The target was the antitoxin HicB from Pseudomonas.

Target sequence: MYQYPLDLHREPTGVWLSCPDIPEMSASGDTLPEALSEALDGMESALSLYVDQRRKIPQASVVPGHELLMRLPALTVAKIMLWNSLLEEGVSRAELARRLGCTRQVVDRLVDFLHASKIEQVERALAELGRRITLSIERTA

Starting minibinder sequence: MRARRTARDERRFRRLERRARIYLRSYARGSEFGREAAAFYIEVLARRFPAYADEIQELIDAYRRQ

Backbone model:
């Protein structure tokens, strides 16, 4: 499960959120609810930089009792897993495109956190890397 | 400027540009986190999106006016 802890910072001018696992992530607002409403876009923007820089995306730290947690959308998590799997296997995006029978640009979109992909396309890509998505549904709190 | 603008780069640039402008507004109001975040995003945009040099120069100018 990818639940990233967020740190809250208060300034005279407003509220800021940061993520210790993803230093590039930030979100802001005049109030905490406003900053939280910007948090997903802030995180997806930060994650996109990891792909540009060819860096592995860190897993979320487990901090018992941490008050503020950010749960990522399932599609975002699947893209994180695809990107990290490419790095772990030493497979270029061009090579993955060859295996899938598609263009490099299609693969670029599958690991683009700023692009809305269909989950089944990400599943097909993961399968070429020997990975399978399994899902579980929990009761909300 | 000879760098090309693709549709994918355009969508990505505009989304990241929106975040940079949010941080610039915070900086204009005196936020230290806003100053640091704006500087970071402007540098990222300049390095990643050379086709958008004019738009990025506007962000740089706004940053320096603070």
């Amino acid at each position: 499960m990818y639940q990233y802890p967020l740190d809250l910072h208060r300034e005279p001018t407003g509220v800021w959120l940061s993520c210790p696992d993803i230093p590039e992530m930030s979100a802001s607002g005049d109030t905490l609810p406003e900053a939280l409403s910007e948090a997903l876009d802030g995180m997806e923007s930060a994650l996109s930089l990891y792909v540009d820089q060819r860096r592995k995306i860190p897993q979320a730290s487990v901090v018992p009792g941490h008050e503020l947690l950010m749960r990522l959308p399932a599609l975002t998590v699947a893209k994180i897993m695809l990107w990290n799997s490419l790095l772990e296997e030493g497979v270029s995006r061009a090579e993955l495109a060859r295996r899938l029978g598609c263009t490099r640009q299609v693969v670029d979109r599958l690991v683009d956190f700023l692009h809305a992909s269909k989950i089944e396309q990400v599943e097909r890509a993961l399968a070429e890397l020997g990975r399978r998505i399994t899902l579980s549904i929990e009761r909300t709190a | 400027m000879r760098a090309r603008r693709t549709a994918r780069d355009e969508r990505r640039f505009r989304r990241l540009e929106r975040r940079a402008r949010i941080y610039l507004r915070s900086y204009a109001r005196g936020s230290e986190f806003g100053r640091e975040a704006a500087a970071f995003y402007i540098e990222v945009l300049a390095r990643r999106f050379p086709a958008y040099a004019d738009e990025i120069q506007e962000l740089i100018d706004a940053y320096r006016r603070q």

Nothing here was measured in the laboratory; the structures and binding effects are all computational predictions.

## Round 1: I22N and G30H

I22N and G30H changed two peripheral binder residues, which only grazed target S28 and T13, respectively. Carrying both mutations, the binder formed a weaker predicted interaction than the starting design. Neither new residue held a steady contact, and binder R12, L16 and R19 each lost an interaction. The local contacts did not explain these distant losses, and the starting design remained the parent sequence.

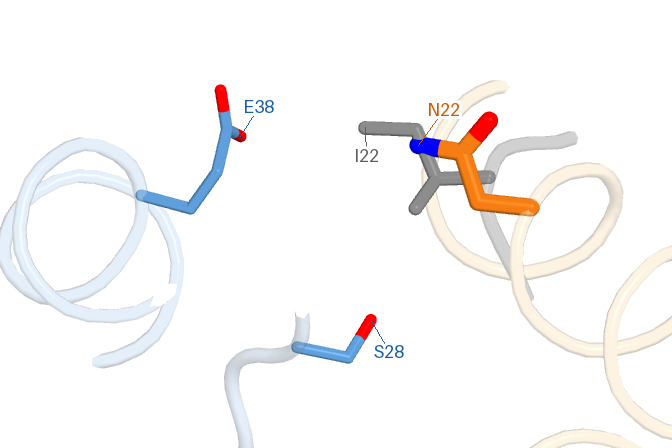
I22N is shown near target S28 and E38, with the old side chain gray, the new one orange and target residues blue. Throughout, dashed lines are the polar contacts of just the one model drawn; only those that persist from model to model count as bonds in the text.

## Round 2: Y23T, S26T and V44F

This round combined Y23T, S26T and V44F. Binder Y23 had hydrogen-bonded to target S26, binder Y23 and S26 had both rested against target W16, and V44 had touched target L49. Upon mutation, the complex was predicted to form less readily. T26 kept its contact and F44 added target D52, but T23 only brushed target W16. Threonine was probably too short to supply tyrosine's hydrogen bonds, although its effect was not isolated.

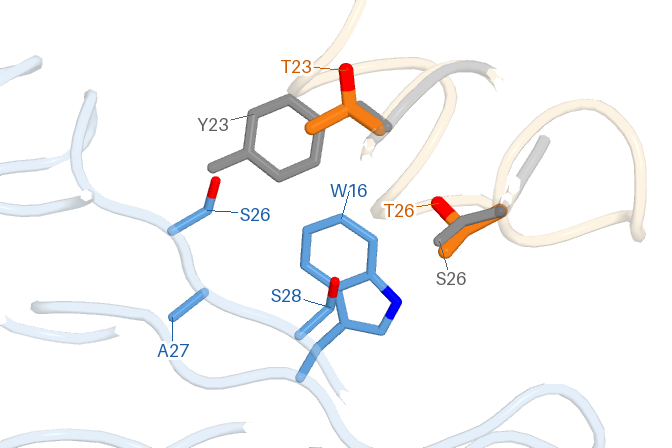
Y23T and S26T are shown with target W16, S26, A27 and S28.

## Round 3: R19F

R19F replaced a first-helix arginine that formed salt bridges with target E38 and D41, lay against target G42 and hydrogen-bonded to the backbone of target S26. The mutation rendered the binder far less potent in predicted binding, and it could no longer be placed reliably. A phenyl ring offers neither charge nor hydrogen-bond donors, which likely made it a poor partner for this acidic site.

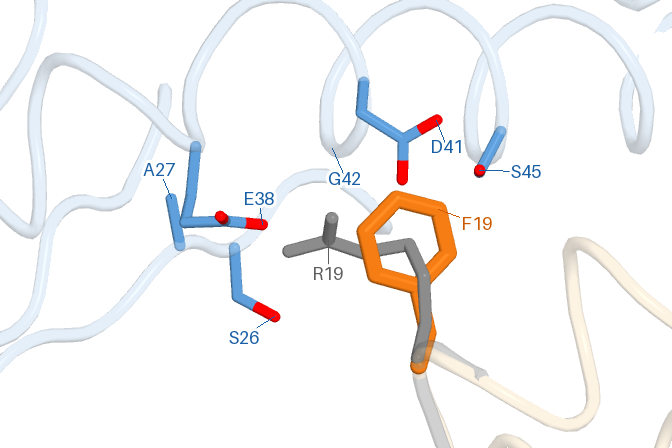
R19F is laid onto the parent pose beside target S26, E38, D41 and G42.

## Round 4: R8F and R18N

R8F removed a salt bridge to target D112, while R18N changed a residue with no steady target contact. The predicted affinity conferred by the pair roughly equalled that of the parent sequence, which was retained. F8 lay against target R109 and D112, and N18 stayed unengaged. The new packing may have compensated for the lost charge pair.

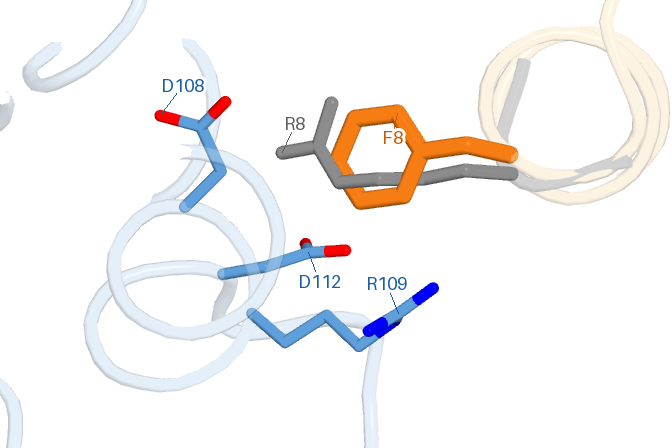
R8F is shown with target D108, R109 and D112.

## Round 5: R15M and R19Y

R15M and R19Y replaced arginines one helical turn apart, the first paired with target D41 and E44, the second with target E38 and D41. With these mutations, the binder ended up binding far worse in the prediction. No dependable bound arrangement emerged, plausibly because a cluster of target carboxylates had lost two positive partners at once.

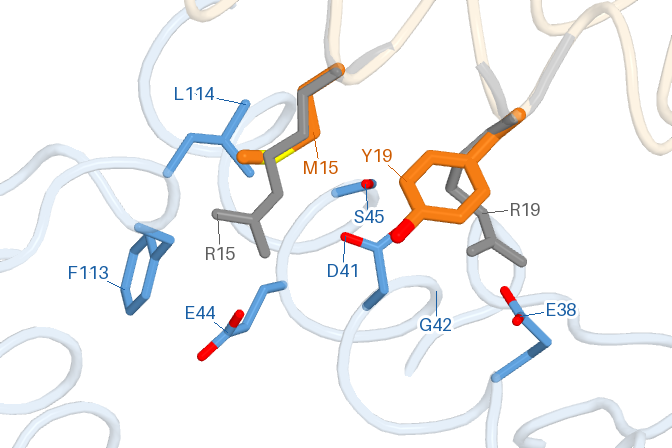
R15M and R19Y are laid onto the parent pose near target E38, D41, E44 and L114.

## Round 6: R19Y

R19Y alone replaced the arginine linking target E38, D41 and the S26 backbone. Carrying it, the binder formed a much weaker predicted interaction than the parent sequence. Its placement was again uncertain, even with binder R15 intact. Tyrosine's hydroxyl apparently could not substitute for the charge and multiple donors of a guanidinium group.

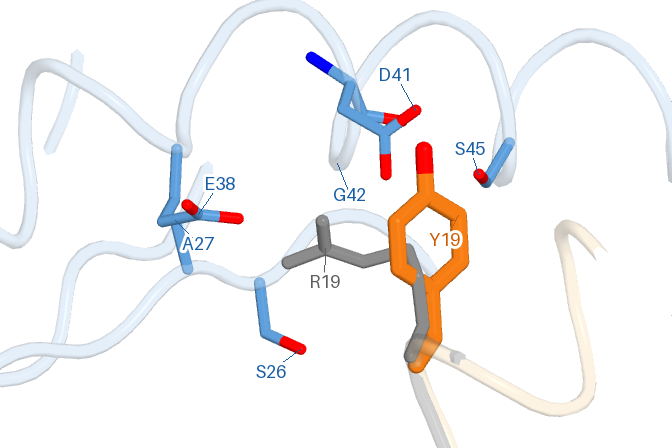
R19Y is laid onto the parent pose beside target S26, E38, D41 and G42.

## Round 7: R48L

R48L changed a second-helix residue that both touched target D52 and formed a salt bridge with it. Upon this mutation, the complex was predicted to form more readily, and the variant became the parent sequence. L48 still touched target D52 without the charge pair, while binder R12 lost its bridge to target D112. The contacts did not explain the gain, though exposed salt bridges often contribute little because water competes for both partners.

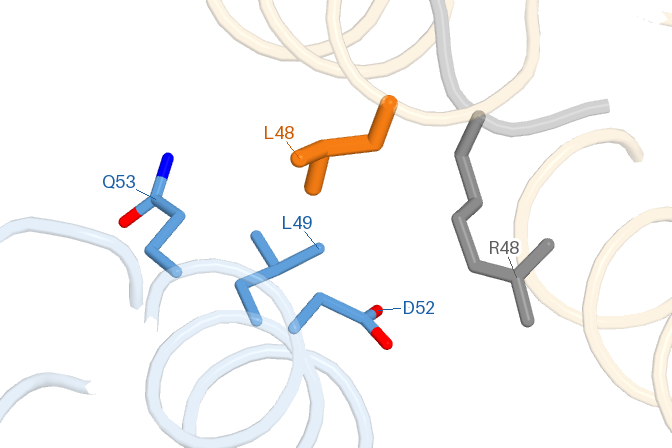
R48L is shown with target L49, D52 and Q53.

## Round 8: L16I, L48T and F49Y

L16I, L48T and F49Y came together. Binder L16 had rested on target S45 and L114, L48 had touched target D52, and F49 had lacked a steady partner. The mutations rendered the binder less potent in predicted binding. All three new residues touched target L49, and T48 and Y49 hydrogen-bonded to target Q53 and D52, respectively. However, binder positions 12, 15 and 16 all lost interactions with target L114, which may have outweighed the additions.

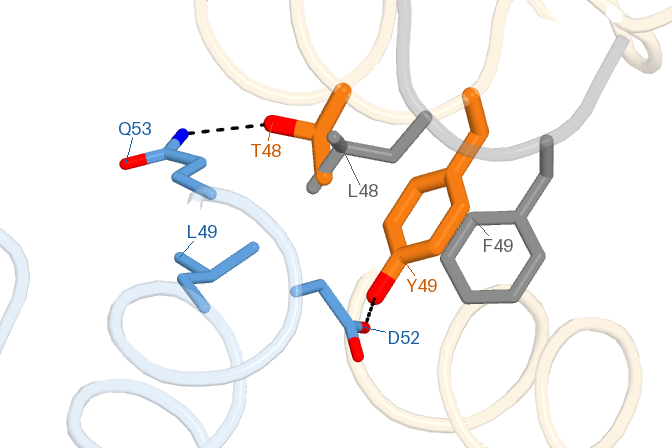
L48T and F49Y are shown with target L49, D52 and Q53.

## Round 9: R8Q and F33H

R8Q altered a salt-bridge partner of target D112, and F33H altered a second-helix ring lying against target H9, E11 and W16. The predicted affinity conferred by the pair exceeded that of the parent sequence, and both were carried forward. Q8 hydrogen-bonded to target D112. H33 kept its backbone bond to target E11 and its contact with target W16, and added a hydrogen bond to target S26. A polar ring may have suited this partly polar surface, but either mutation could have contributed.

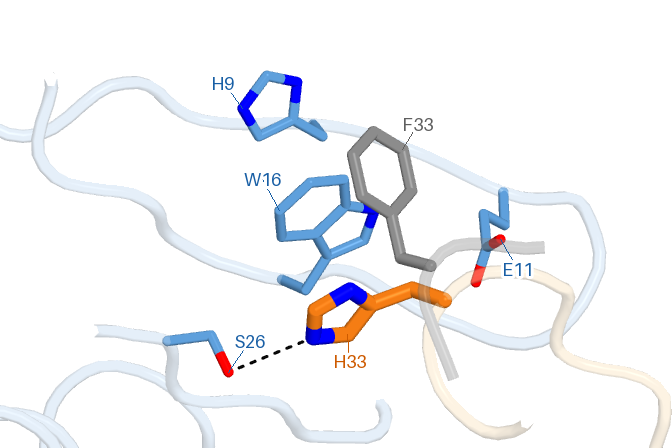
F33H is shown with target H9, E11, W16 and S26.

## Round 10: H33N, F40Y and Y41W

H33N, F40Y and Y41W all lay in the second helix. H33 had engaged target E11, W16 and S26, F40 had touched target E24 and L49, and Y41 had made only glancing contacts. As for predicted binding, the variant ended up about level with the parent sequence and was not adopted. N33 traded the bond to target S26 for another to target E11, Y40 kept the same partners, and W41 settled against target S45, A46 and L49. Gains and losses may have cancelled.

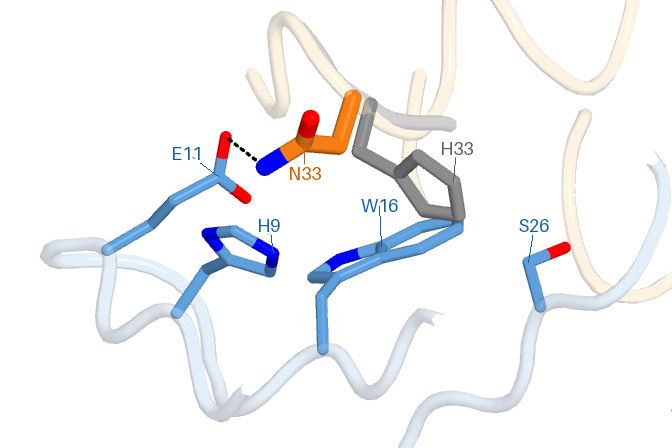
H33N is shown with target H9, E11, W16 and S26.

## Round 11: R12N, Y23S and Y41F

Before R12N, Y23S and Y41F, binder R12 had bridged to target D52 and touched target D112 and L114, Y23 had bonded to target S26, and Y41 had skimmed the surface. Carrying all three mutations, the binder formed a far weaker predicted interaction. Its pose shifted, with N12 bonding to the target L114 backbone, S23 grazing target W16 and F41 meeting target G42 and S45. Shortening two long polar side chains probably removed anchors at both ends of the first helix's binding face.

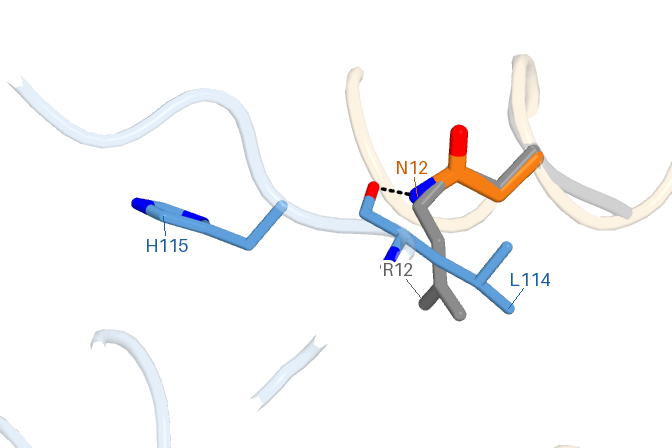
R12N is shown near target L114 and H115, with the old binder laid onto the new pose.

## Round 12: L16F

L16F enlarged the first-helix leucine seated against target S45 and L114. Upon this mutation, the complex was expected to form less readily. F16 touched target S45 and L49 but not L114, and binder R12, R15 and R19 each lost an interaction. Isoleucine had also lost target L114 in round 8, suggesting that leucine's shape mattered beyond its hydrophobicity.

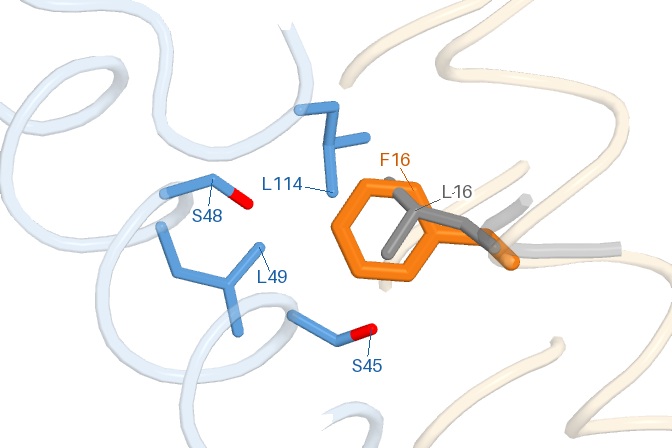
L16F is shown with target S45, S48, L49 and L114.

## Round 13: S31G

S31G removed a side chain that hydrogen-bonded to target E11 from the loop between the binder's first two helices. It rendered the binder far less potent in predicted binding. G31 made only faint contact with target E11 and T13. Losing the hydroxyl bond was a likely cause, and glycine's flexibility may also have made the loop costlier to order.

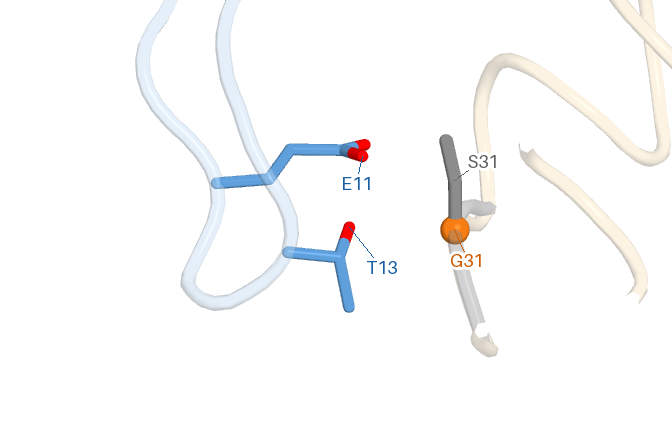
S31G is shown with target E11 and T13.

## Round 14: R11F, H33L and A37D

This round introduced R11F, H33L and A37D. Binder R11 had engaged target D112 and H115, H33 had contacted target E11, W16 and S26, and A37 had just reached target S26. The predicted affinity of the variant trailed far behind that of the parent sequence. No trustworthy pose was found, so the cause remained open. Lost polar bonds or a new carboxylate facing an acidic target could each have contributed.

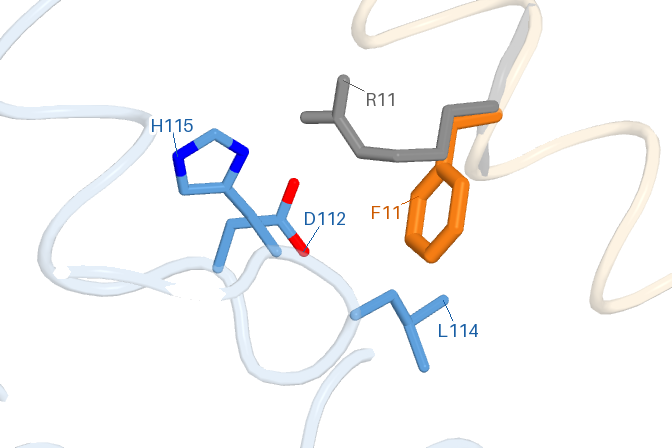
R11F is laid onto the parent pose near target D112, L114 and H115.

## Round 15: S26A and H33W

S26A changed a binder serine that grazed target S28, and H33W enlarged the ring beside target W16 and S26. With this pair, the binder ended up with worse predicted binding. A26 touched target W16, and W33 covered target H9, E11 and W16. Binder positions 23 and 33 each lost a hydrogen bond to target S26, a cost that the extra packing apparently did not repay.

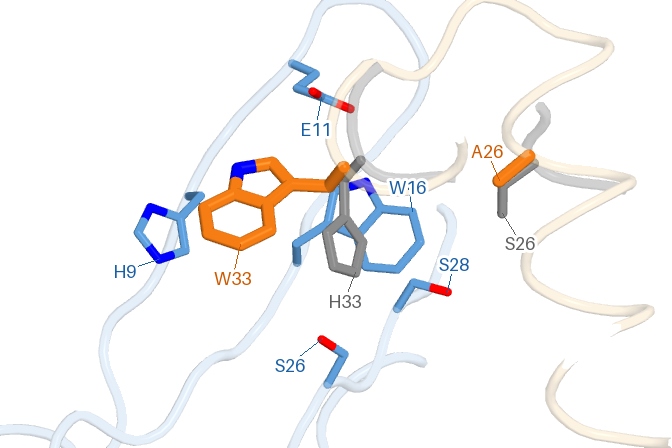
H33W and S26A are shown with target H9, E11, W16, S26 and S28.

## Round 16: R15N, S26E and S31P

Next came R15N, S26E and S31P. Binder R15 had held target D41, E44 and L114, binder S26 had brushed target S28, and S31 had bonded to target E11. Carrying these mutations, the binder formed a much weaker predicted interaction, with no reliable bound geometry. Possible causes included the lost salt bridges, the missing loop hydroxyl and a new negative charge near target D30.

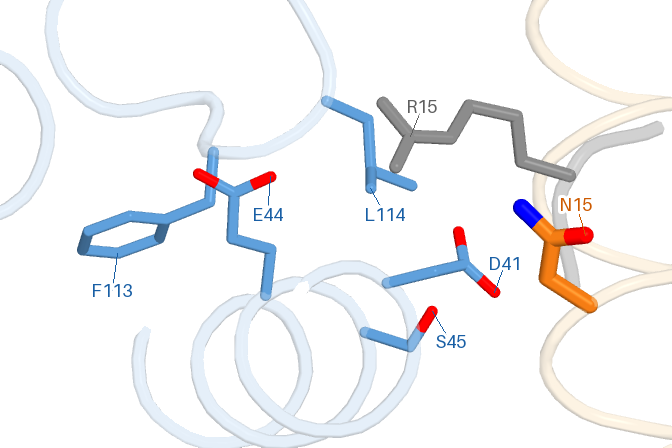
R15N is shown with target D41, E44, S45, F113 and L114.

## Round 17: Q8Y and L48R

Q8Y replaced the glutamine bonded to target D112, and L48R restored arginine where leucine touched target D52. Upon these mutations, the complex was predicted to form about as readily, and the parent sequence was kept. Y8 retained the hydrogen bond and lay against target R109, D112 and H115, while R48 regained its salt bridge. Binder R11 lost its hold on target D112 and H115, so the changes may have offset one another.

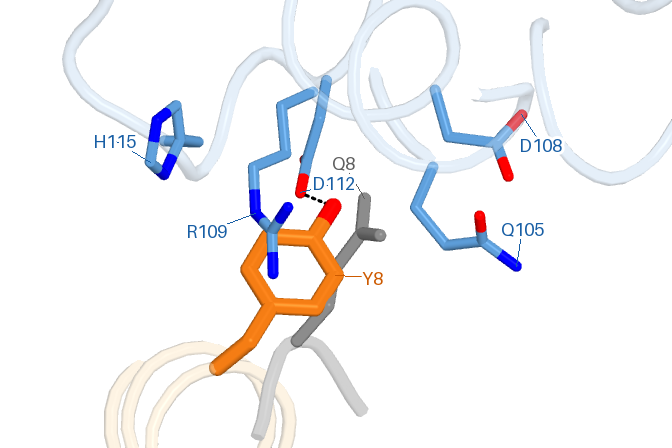
Q8Y is shown with target R109, D112 and H115.

## Round 18: R11H, S26F and R29K

R11H, S26F and R29K spanned the first helix. Binder R11 had engaged target D112 and H115, binder S26 had scarcely reached target S28, and R29 had paired with target D30. The mutations rendered the binder more potent in predicted binding and were carried forward.

H11 bonded to the target L114 backbone, and F26 covered target S28, G29 and D30. K29 kept the salt bridge and also engaged target T13, while binder R25 gained a bridge to target E34. An aromatic ring can lie closely over small strand residues, which may have helped, but no single mutation could be credited.

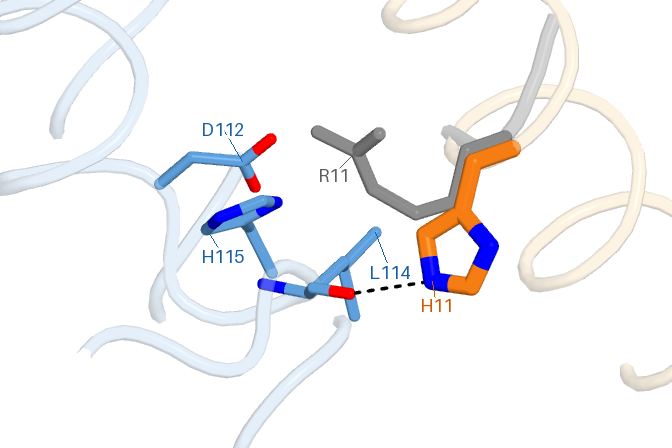
R11H is shown with target D112, L114 and H115.

## Round 19: F26S and H33F

F26S and H33F restored two starting residues. F26 had covered target S28 to D30, and H33 had contacted target E11, W16 and S26. The predicted affinity conferred by the pair fell far below that of the parent sequence. Both restored residues touched target W16, and F33 also met target H9 and E11. Losing the cover over target S28 to D30 and the position 33 bond to target S26 probably outweighed this packing.

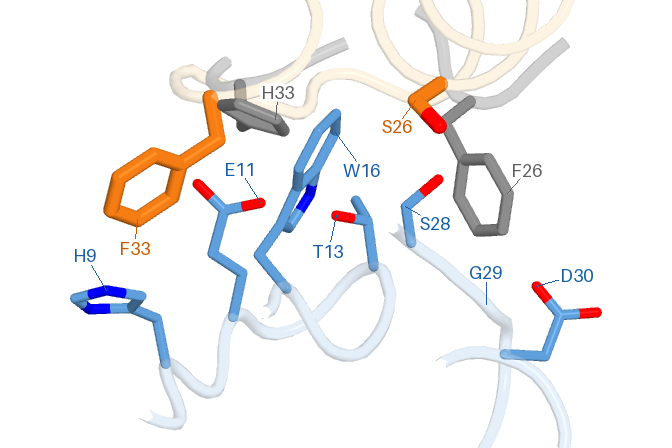
H33F and F26S are shown with target E11, W16, S28, G29 and D30.

## The final design

The best design came from round 18. It carried R8Q, R11H, S26F, R29K, F33H and R48L, and was predicted to bind far better than the start, with a confidently modelled interface.

Final sequence: MRARRTAQDEHRFRRLERRARIYLRFYAKGSEHGREAAAFYIEVLARLFPAYADEIQELIDAYRRQ

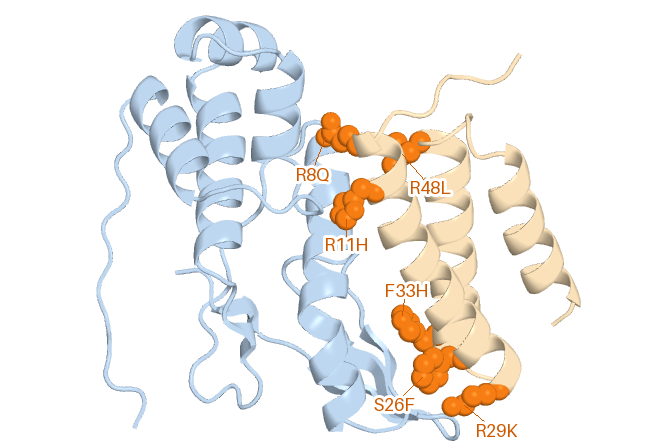
The final complex is shown with the target pale blue, the binder pale orange and side chains differing from the start as orange spheres.

## What the predictions favored

The predictions favored a positively charged first helix, with binder R15 and R19 facing target E38, D41 and E44, and R12 facing target D52. Single mutations gave the clearest support for binder R19, for L16 against target L114, and for S31 bonded to target E11.

Combined mutations pointed, less directly, to tyrosine at binder position 23 for bonding to target S26, phenylalanine at 26 to cover target S28 to D30, and a compact polar residue such as histidine at 33. Leucine was preferred to arginine at binder position 48 when compared alone, while position 8 tolerated varied side chains.

The predictions argued against aromatic residues at binder positions 16 and 19, glycine at 31 and, more tentatively, short side chains at 23 or hydrophobic ones at 33. Added packing was generally a poor trade when it cost the contacts with target S26 or L114.